Antibody Fv variants against ribosome hibernation promoting factor

The target was bacterial ribosome hibernation promoting factor: MDIRIQAIHFDATEQLKAFIQKKLEKLTRFADDIQAAEVVLKVVKPEVSNNKEASIKLKVNGADFFVDKTGNSFEESVDLCIDVLKRKLEKHKEA

The starting Fv, numbered sequentially along each chain, was: VH: QVQLVQSGAEVKKPGASVKVSCKASGYTFTNQELNWMRQAPGQGLEWMGWILPRSRFITYADKFQGRVTFTLDTSISTAYMELSRLRSDDTAVYYCARPAQRIGGPGFAYWGQGTLVTVSS VL: DVVMTQSPLSLPVTLGQPASISCRSSQSLQDSVGSTYLHWYLQKPGQSPQLLIYLVSKRASGVPDRFSGSGSGTDFTLKISRVEAEDVGVYYCMQDSLDFDTFGQGTKLEIK

Modelled complex:
């Protein structure tokens, strides 16, 4: 799986990048041949809490999957995205 | 049809290393993870970790971190588990396994036949 | 790590009677969208484990409908409506909801 991580207007730490990579690689348990994952990290509405947006696009043979989620940390937002993607991949497999 | 065929039984002395092979067939080897488990005589199953052949991403269970190494030879669709500094309590049957991809979920649908490793002085 | 606790550890059953095996996790196995990553395996004597039930209640291919799974959160049950001789072996629950996978200790089912 080719993984691209883009942080908008900040630099993601190596720890955050490693966390994201670990979570994305586990998605292979739910689908064959995930080709690529594109991750965009963005702070939205900077004056409020719960403003860490993660957007994930998966390129899978035969389909693309997209999700975005916002949480109190990028790790939380990524975890929320991963939970949605697992379910989307399971439903695609059953279709 | 998916098959996982493991190497034969081994007898080792304490302090040695063992390398168990798992040859995959019936699917594209790089499309799927392989998990390693072990089972001591009369005991339950224990997850050792997994490897993803395409990216070479690896997770080791904490108990085995520092003693276990997962490797691959993709040219012959084979995964390897090497356990070093063997102790008598490493005596177990070792299994490789993978999840189903087409029908079924994340549970391990395909298992190798197991490899008995005996560690005795 | 998530600890998986099975009960009973030994289950003698009369042929043709129902059997029930409990599995408890030390934390919820449910994710934010309601999926629950709990699976059941049977290891028959002298064989590799085989997948029986995945995602709490879904039967794996070729598994008879006398096997059923249920539960939520931290409490899960495997039921066999009518035990047959071929059901003898050790039953394991397993979770893969987090970074590390963990098995229960096993429940040995025997015909008495």
């Amino acid at each position: 799986m080719d993984i691209r991580i883009q942080a908008i207007h900040f630099d993601a730490t190596e720890q955050l990048k490693a966390f994201i990579q670990k979570k994305l690689e586990k998605l292979t348990r739910f689908a064959d041949d995930i080709q690529a994952a594109e991750v965009v990290l963005k702070v939205v509405k900077p004056e409020v809490s719960n403003n860490k947006e993660a957007s994930i696009k998966l390129k899978v043979n035969g389909a693309d999957f997209f999700v975005d989620k916002t949480g109190n940390s990028f790790e939380e937002s990524v975890d929320l995205c991963i939970d949605v993607l697992k379910r989307k991949l399971e439903k695609h497999k059953e279709a | 049809q998916v098959q996982l065929v493991q190497s034969g039984a081994e007898v080792k002395k304490p302090g040695a290393s063992v390398k168990v092979s798992c040859k995959a067939s019936g699917y594209t080897f790089t499309n799927q993870e392989l998990n390693w488990m072990r089972q001591a005589p009369g005991q339950g199953l224990e997850w050792m970790g997994w490897i993803l052949p395409r990216s070479r991403f690896i997770t080791y269970a904490d108990k085995f971190q520092g003693r276990v190494t997962f490797t691959l030879d993709t040219s012959i669709s084979t995964a390897y588990m090497e356990l070093s500094r063997l102790r008598s309590d490493d005596t177990a049957v070792y299994y490789c396994a993978r999840p189903a991809q087409r029908i079924g979920g994340p549970g391990f649908a395909y298992w190798g036949q197991g490899t008995l490793v005996t560690v005795s002085s | 790590d998530v600890v998986m606790t099975q009960s009973p550890l030994s289950l003698p059953v009369t042929l043709g009677q129902p059997a029930s095996i409990s599995c408890r996790s030390s934390q919820s196995l449910q994710d934010s969208v309601g999926s629950t990553y709990l699976h059941w395996y049977l290891q028959k004597p002298g064989q590799s484990p085989q997948l029986l039930i995945y995602l709490v209640s879904k039967r794996a291919s070729g598994v008879p409908d006398r096997f059923s799974g249920s539960g939520s959160g931290t409490d899960f049950t495997l039921k066999i409506s009518r035990v047959e001789a071929e059901d003898v072996g050790v039953y394991y629950c397993m979770q893969d909801s987090l970074d590390f996978d963990t098995f229960g200790q096993g429940t040995k089912l025997e015909i008495k």

Every structure, gain, loss and tie described here was computed, not measured.

Round 1 changed heavy-chain Trp50 to Asn, heavy-chain Phe57 to Lys and light-chain Asp31 to Lys. Trp50 had rested against target Glu25 and Lys26, Phe57 against target Lys22 and Glu25, and Asp31 against the like-charged target Asp83. Predicted affinity fell far below that of the start, and no reliable complex emerged. Losing both aromatic rings may have outweighed any relief of charge repulsion.

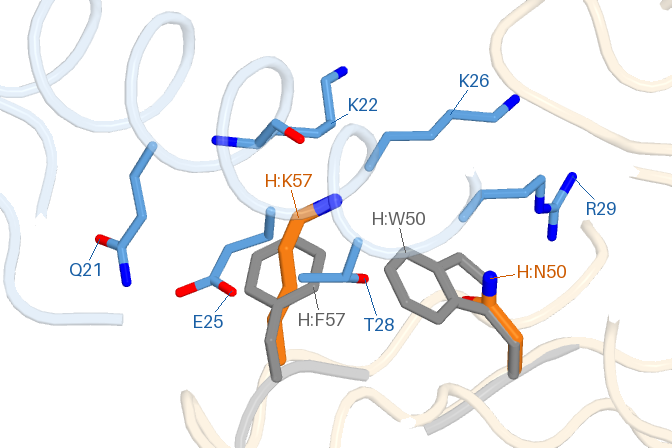
Heavy-chain Trp50 to Asn and Phe57 to Lys are overlaid on the earlier pose, with old side chains gray, new ones orange and target residues, including Lys22, Glu25 and Lys26, blue. In every panel, a dashed line is a polar contact in that particular model; only those that persist from model to model count as bonds in the text.

Round 2 changed heavy-chain Arg102, which grazed target Lys93, to Gln. The target was predicted to find this variant a looser partner. Its placement was uncertain, and so faint a contact did not explain the loss.

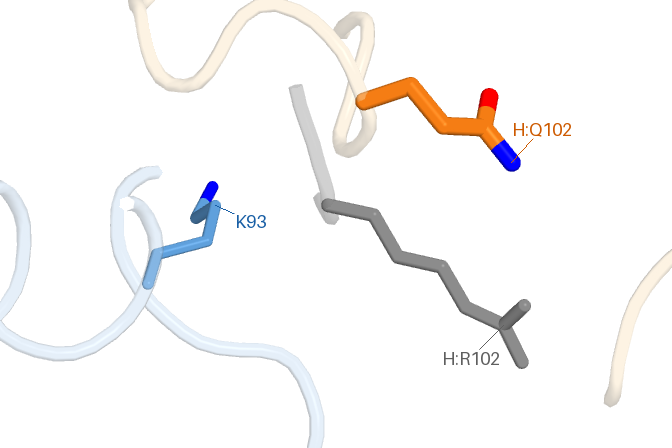
Heavy-chain Arg102 to Gln is shown with target Lys93.

Round 3 changed light-chain Ser35, just within reach of target Arg87, to Gln. Modelling placed it below the start, without a dependable pose. A longer side chain may have fitted poorly there.

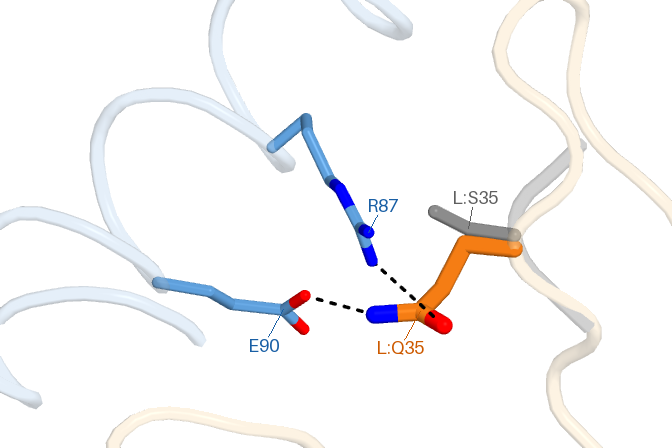
Light-chain Ser35 to Gln is shown with target Arg87 and Glu90.

Round 4 changed light-chain Asp99, salt-bridged to target Lys22 and Lys23, to Gln. With the start as baseline, this sharply lowered predicted affinity. No convincing complex formed, suggesting that this lysine-rich stretch of helix needed an opposing negative charge.

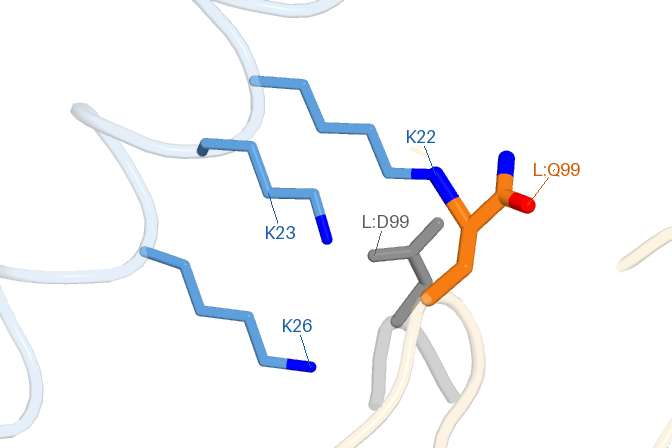
Light-chain Asp99 to Gln is shown with target Lys22, Lys23 and Lys26.

Round 5 changed heavy-chain Asn31, Ser55 and Phe57 each to Arg. Asn31 had brushed target Asp32 and Asp33, Ser55 had hydrogen-bonded to target Glu25, and Phe57 had covered target Lys22 and Glu25. The changes greatly decreased computed affinity and left the pose unresolved. Added positive charge near the target's lysines, or the missing ring, could have been responsible.

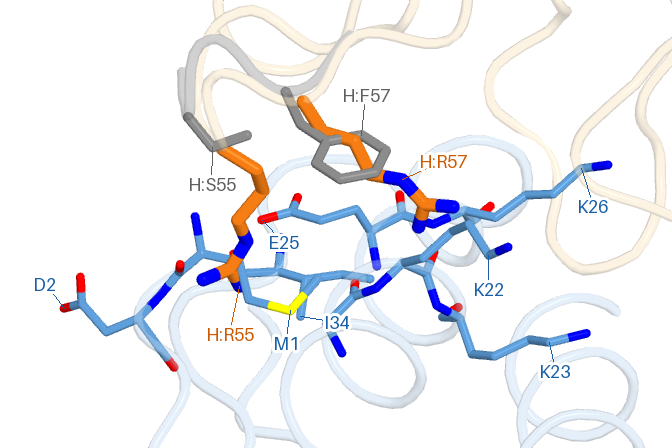
Heavy-chain Ser55 to Arg and Phe57 to Arg are overlaid on the earlier pose near target Lys22, Glu25 and Lys26.

Round 6 changed heavy-chain Leu34, which had no steady target contact, to Ile. Predicted affinity increased, making this the best design so far, and Ile34 was carried forward. It made no steady contact either, and heavy-chain Gln101 lost a backbone hydrogen bond to target Lys93. The contacts did not explain the gain, though Ile may have supported CDR-H1 better from within.

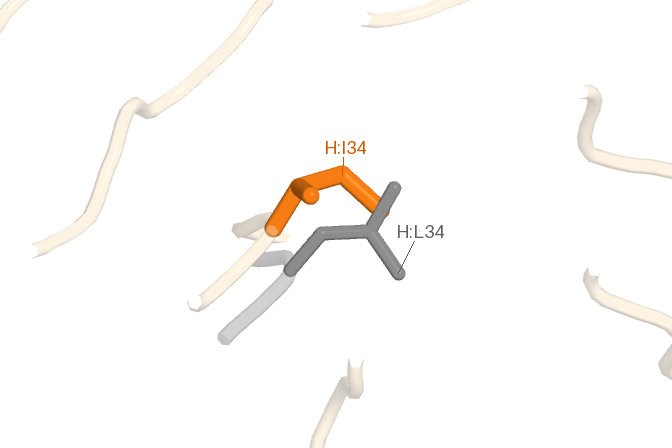
Heavy-chain Leu34 to Ile is shown, with no target residue close enough to draw.

Round 7 changed light-chain Asp96 to Glu. The Asp had a salt bridge with target Arg29 and a backbone hydrogen bond to target Lys26. The variant was predicted to be about an equal partner and was not kept. Glu96 retained the bridge and lay against Arg29 but lost the backbone bond, while heavy-chain Gln101 and light-chain Leu98 gained contacts. Charge seemed to matter more than length.

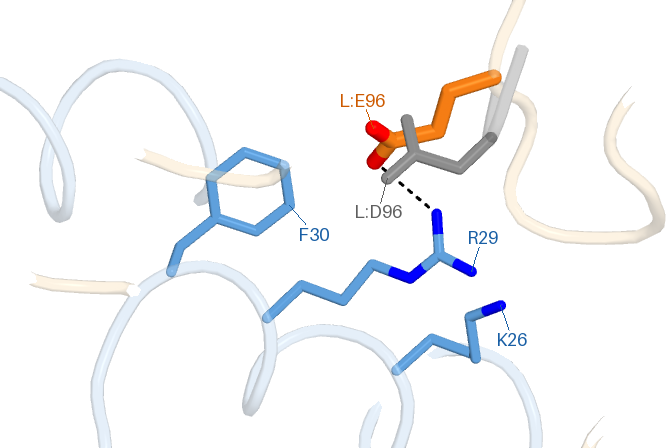
Light-chain Asp96 to Glu is shown with target Lys26, Arg29 and Phe30.

Round 8 changed heavy-chain Glu33 to Ser, heavy-chain Arg54 to Lys and light-chain Val33 to Phe. The first two had formed salt bridges with target Arg29 and Asp33 respectively, and the Val had nestled against target Asp83 and Arg87. The prediction placed this set far below the best design so far, with no settled pose. Ser may have been too short, or Phe too bulky.

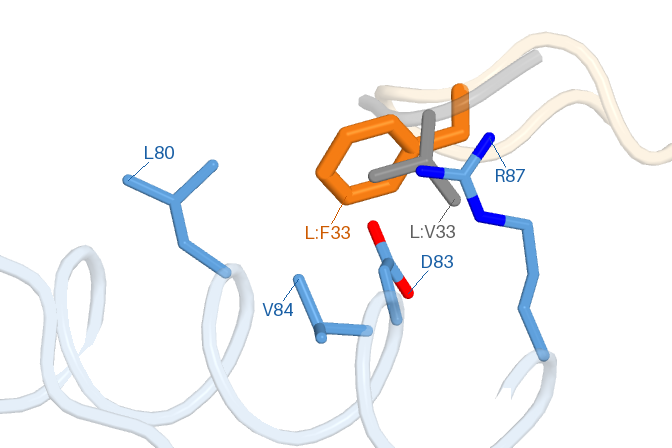
Light-chain Val33 to Phe is shown with target Asp83, Val84 and Arg87.

Round 9 changed light-chain Val33 to Glu, Lys58 to Thr and Ser97 to Asp. Val33 had touched target Asp83 and Arg87, Lys58 had paired with target Glu90 and Glu94, and Ser97 had skimmed target Lys26. Against the best design so far, these lowered expected affinity. The new Glu kept Val's contacts and Asp97 remained marginal, but Thr58 lost both salt bridges, and heavy-chain packing on target Arg29 and Asp32 thinned. Those losses, or placing an acid beside target Asp83, probably contributed.

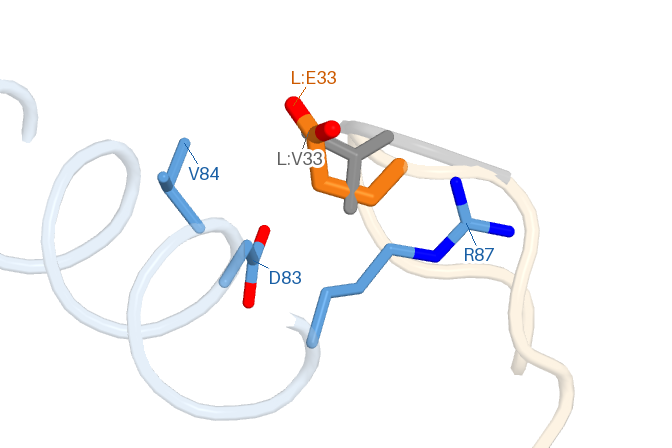
Light-chain Val33 to Glu is shown with target Asp83, Val84 and Arg87.

Round 10 changed heavy-chain Glu33 to Gln, heavy-chain Arg56 to Gly and light-chain Phe100 to Pro. Only Glu33 had a steady partner, target Arg29, which it engaged through packing and a salt bridge. Together the substitutions greatly increased predicted affinity, and all three joined the best design so far. Gln33 still lay against Arg29 and hydrogen-bonded to both it and target Thr28. Light-chain Asp99 switched from target Lys22 to Lys26. An amide, able to donate and accept hydrogen bonds, may have suited a site where light-chain acids already balanced Arg29. Gly and Pro could also have reshaped their loops, so no single substitution could be credited.

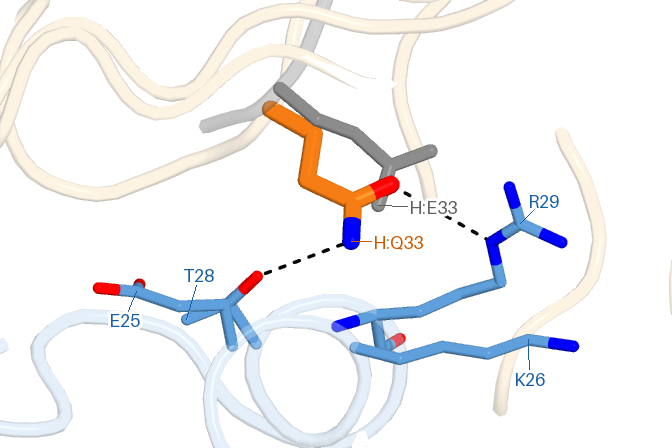
Heavy-chain Glu33 to Gln is shown with target Thr28 and Arg29.

Round 11 changed heavy-chain Asn35 to Met, heavy-chain Arg98 to Met and light-chain Asp101 to Leu. Asn35 and Asp101 had held target Arg29 by a hydrogen bond and a salt bridge, while Arg98 had paired with target Asp32. Computed affinity decreased steeply, and the Fv could not be placed reliably. Nonpolar replacements probably left those target charges poorly compensated.

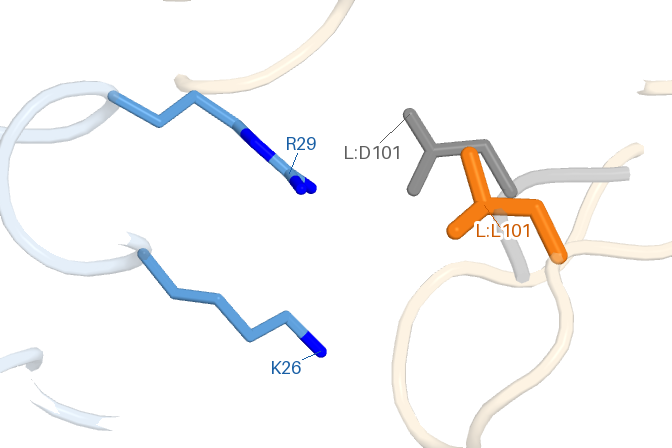
Light-chain Asp101 to Leu is shown with target Lys26 and Arg29.

Round 12 changed heavy-chain Arg102 to Gln, light-chain Gly34 to Asp and light-chain Asp99 to Leu. Arg102 had hydrogen-bonded to the backbone of target Ala95, Gly34 had grazed target Arg87, and Asp99 had paired with target Lys26. The target was expected to find this a much looser partner. The pose was uncertain, but the loss echoed the earlier single substitutions at Arg102 and Asp99.

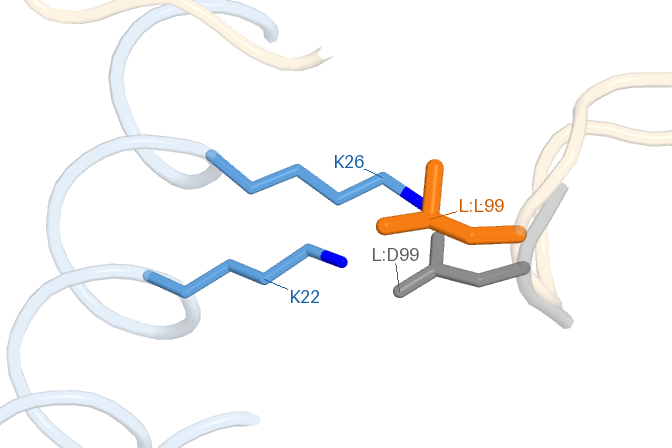
Light-chain Asp99 to Leu is overlaid on the earlier pose near target Lys22 and Lys26.

Round 13 changed heavy-chain Phe57, which lay across target Gln21, Lys22 and Glu25, to Lys. Modelling put it far below the best design so far. Lys57 touched only Glu25, without a salt bridge. This helix face apparently favored a broad nonpolar surface over a charge complementary to Glu25.

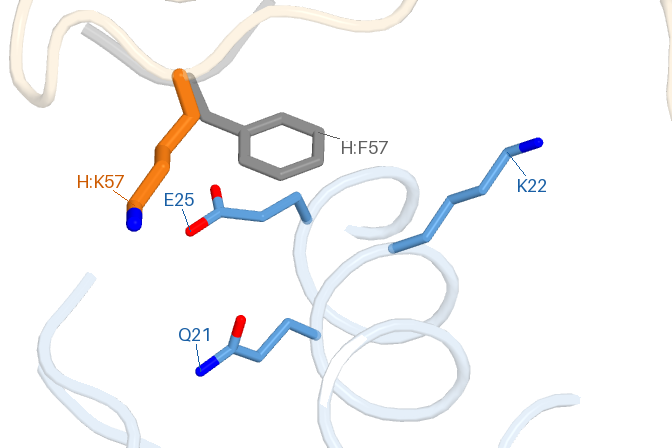
Heavy-chain Phe57 to Lys is shown with target Gln21, Lys22 and Glu25.

Round 14 changed heavy-chain Arg98 to Tyr, heavy-chain Arg102 to Gly and light-chain Ser35 to Asn. These had supplied, respectively, a salt bridge with target Asp32 and hydrogen bonds to target Ala95 and Arg87. Relative to the best design so far, the set greatly lowered predicted affinity. No trustworthy pose remained, plausibly because several polar links were disturbed at once.

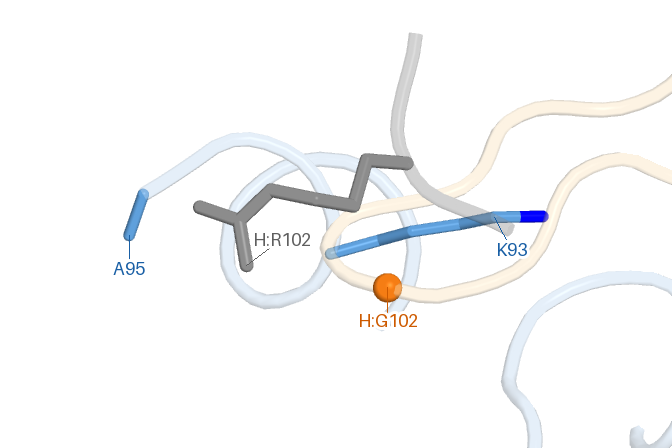
Heavy-chain Arg102 to Gly is overlaid on the earlier pose near target Lys93 and Ala95.

Round 15 changed heavy-chain Gln33 to Asp, heavy-chain Phe57 to Lys and light-chain Asp99 to Tyr. Gln33 had bonded to target Thr28 and Arg29, Phe57 had covered target Gln21, Lys22 and Glu25, and Asp99 had paired with target Lys26. The combination severely decreased modelled affinity and gave no clear pose. Lys57 had been very costly alone, so the other substitutions' share was unknown.

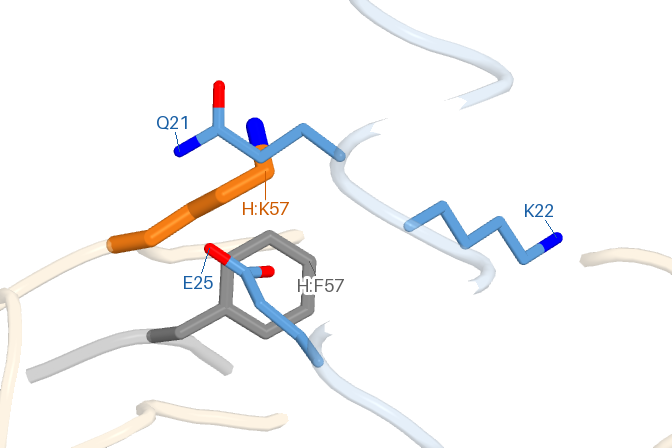
Heavy-chain Phe57 to Lys is drawn beside target Gln21, Lys22 and Glu25.

Round 16 changed heavy-chain Gln32, hydrogen-bonded to target Asp32 and the backbone of target Thr28, to Tyr. Predicted affinity dropped far below the best design so far. Tyr32 made no lasting contact and the pose shifted. Despite some new contacts, heavy-chain Trp50 left target Glu25 and Lys26, and heavy-chain Gln33 lost its bond to Thr28. The ring probably could not fit where the amide had.

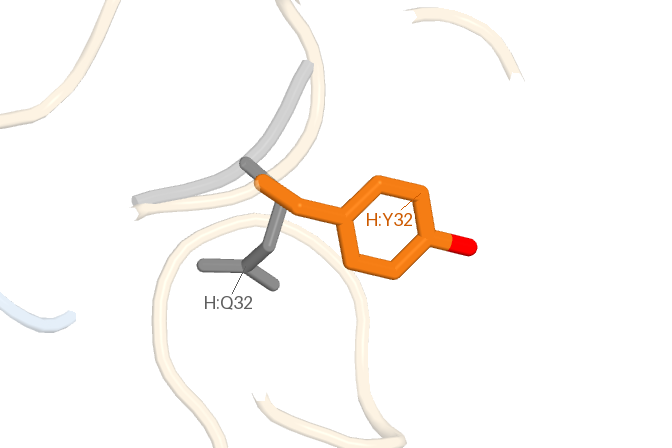
Heavy-chain Gln32 to Tyr is shown with the old binder overlaid on the new pose and no target residue close enough to draw.

Round 17 changed heavy-chain Phe57, resting on target Gln21, Lys22 and Glu25, to Leu. The target was predicted to find this a looser partner. Leu57 reached the same residues and cost less than Lys had, suggesting that nonpolar character helped but a larger, flat ring fitted better.

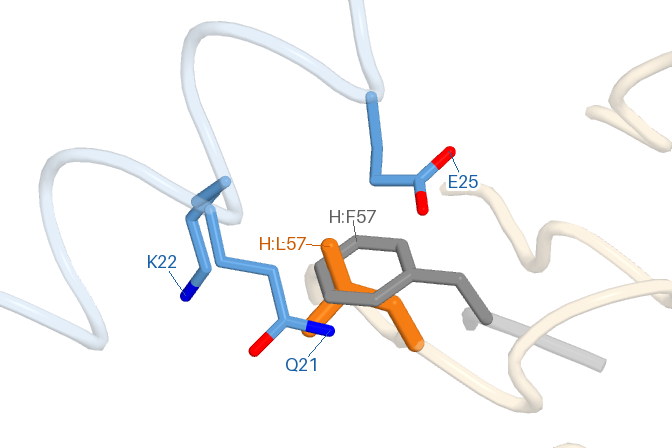
Heavy-chain Phe57 to Leu is shown with target Gln21, Lys22 and Glu25.

The best design overall came from round 10 and was predicted to bind far better than the start. It carried heavy-chain Glu33 to Gln, Leu34 to Ile and Arg56 to Gly, with light-chain Phe100 to Pro: VH: QVQLVQSGAEVKKPGASVKVSCKASGYTFTNQQINWMRQAPGQGLEWMGWILPRSGFITYADKFQGRVTFTLDTSISTAYMELSRLRSDDTAVYYCARPAQRIGGPGFAYWGQGTLVTVSS VL: DVVMTQSPLSLPVTLGQPASISCRSSQSLQDSVGSTYLHWYLQKPGQSPQLLIYLVSKRASGVPDRFSGSGSGTDFTLKISRVEAEDVGVYYCMQDSLDPDTFGQGTKLEIK

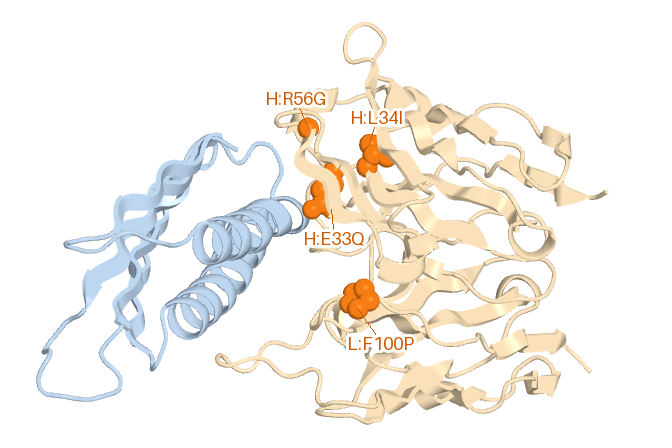
The whole final complex is shown with the target pale blue, the binder pale orange and side chains that differ from the start as orange spheres.

The predictions favored a polar enclosure for target Arg29, built from heavy-chain Gln33 and Asn35 and light-chain Asp96 and Asp101, with Glu tolerated at light-chain 96. Along the same helix they favored an acid at light-chain 99 facing the lysines, and aromatic packing from heavy-chain Phe57 and probably Trp50. Heavy-chain Gln32 and Arg98 complemented target Asp32, while heavy-chain Arg102 and compact light-chain Val33 and Ser35 suited the target's C-terminal region. Away from direct contact, heavy-chain Ile34 was preferred, whereas heavy-chain Gly56 and light-chain Pro100 were supported only together with Gln33.

The predictions argued against positive charge at heavy-chain 57, a bulky ring at heavy-chain 32, a longer side chain at light-chain 35 and a neutral one at light-chain 99. On the weaker evidence of combined substitutions, they also disfavored nonpolar replacements for the polar partners of target Arg29 and Asp32.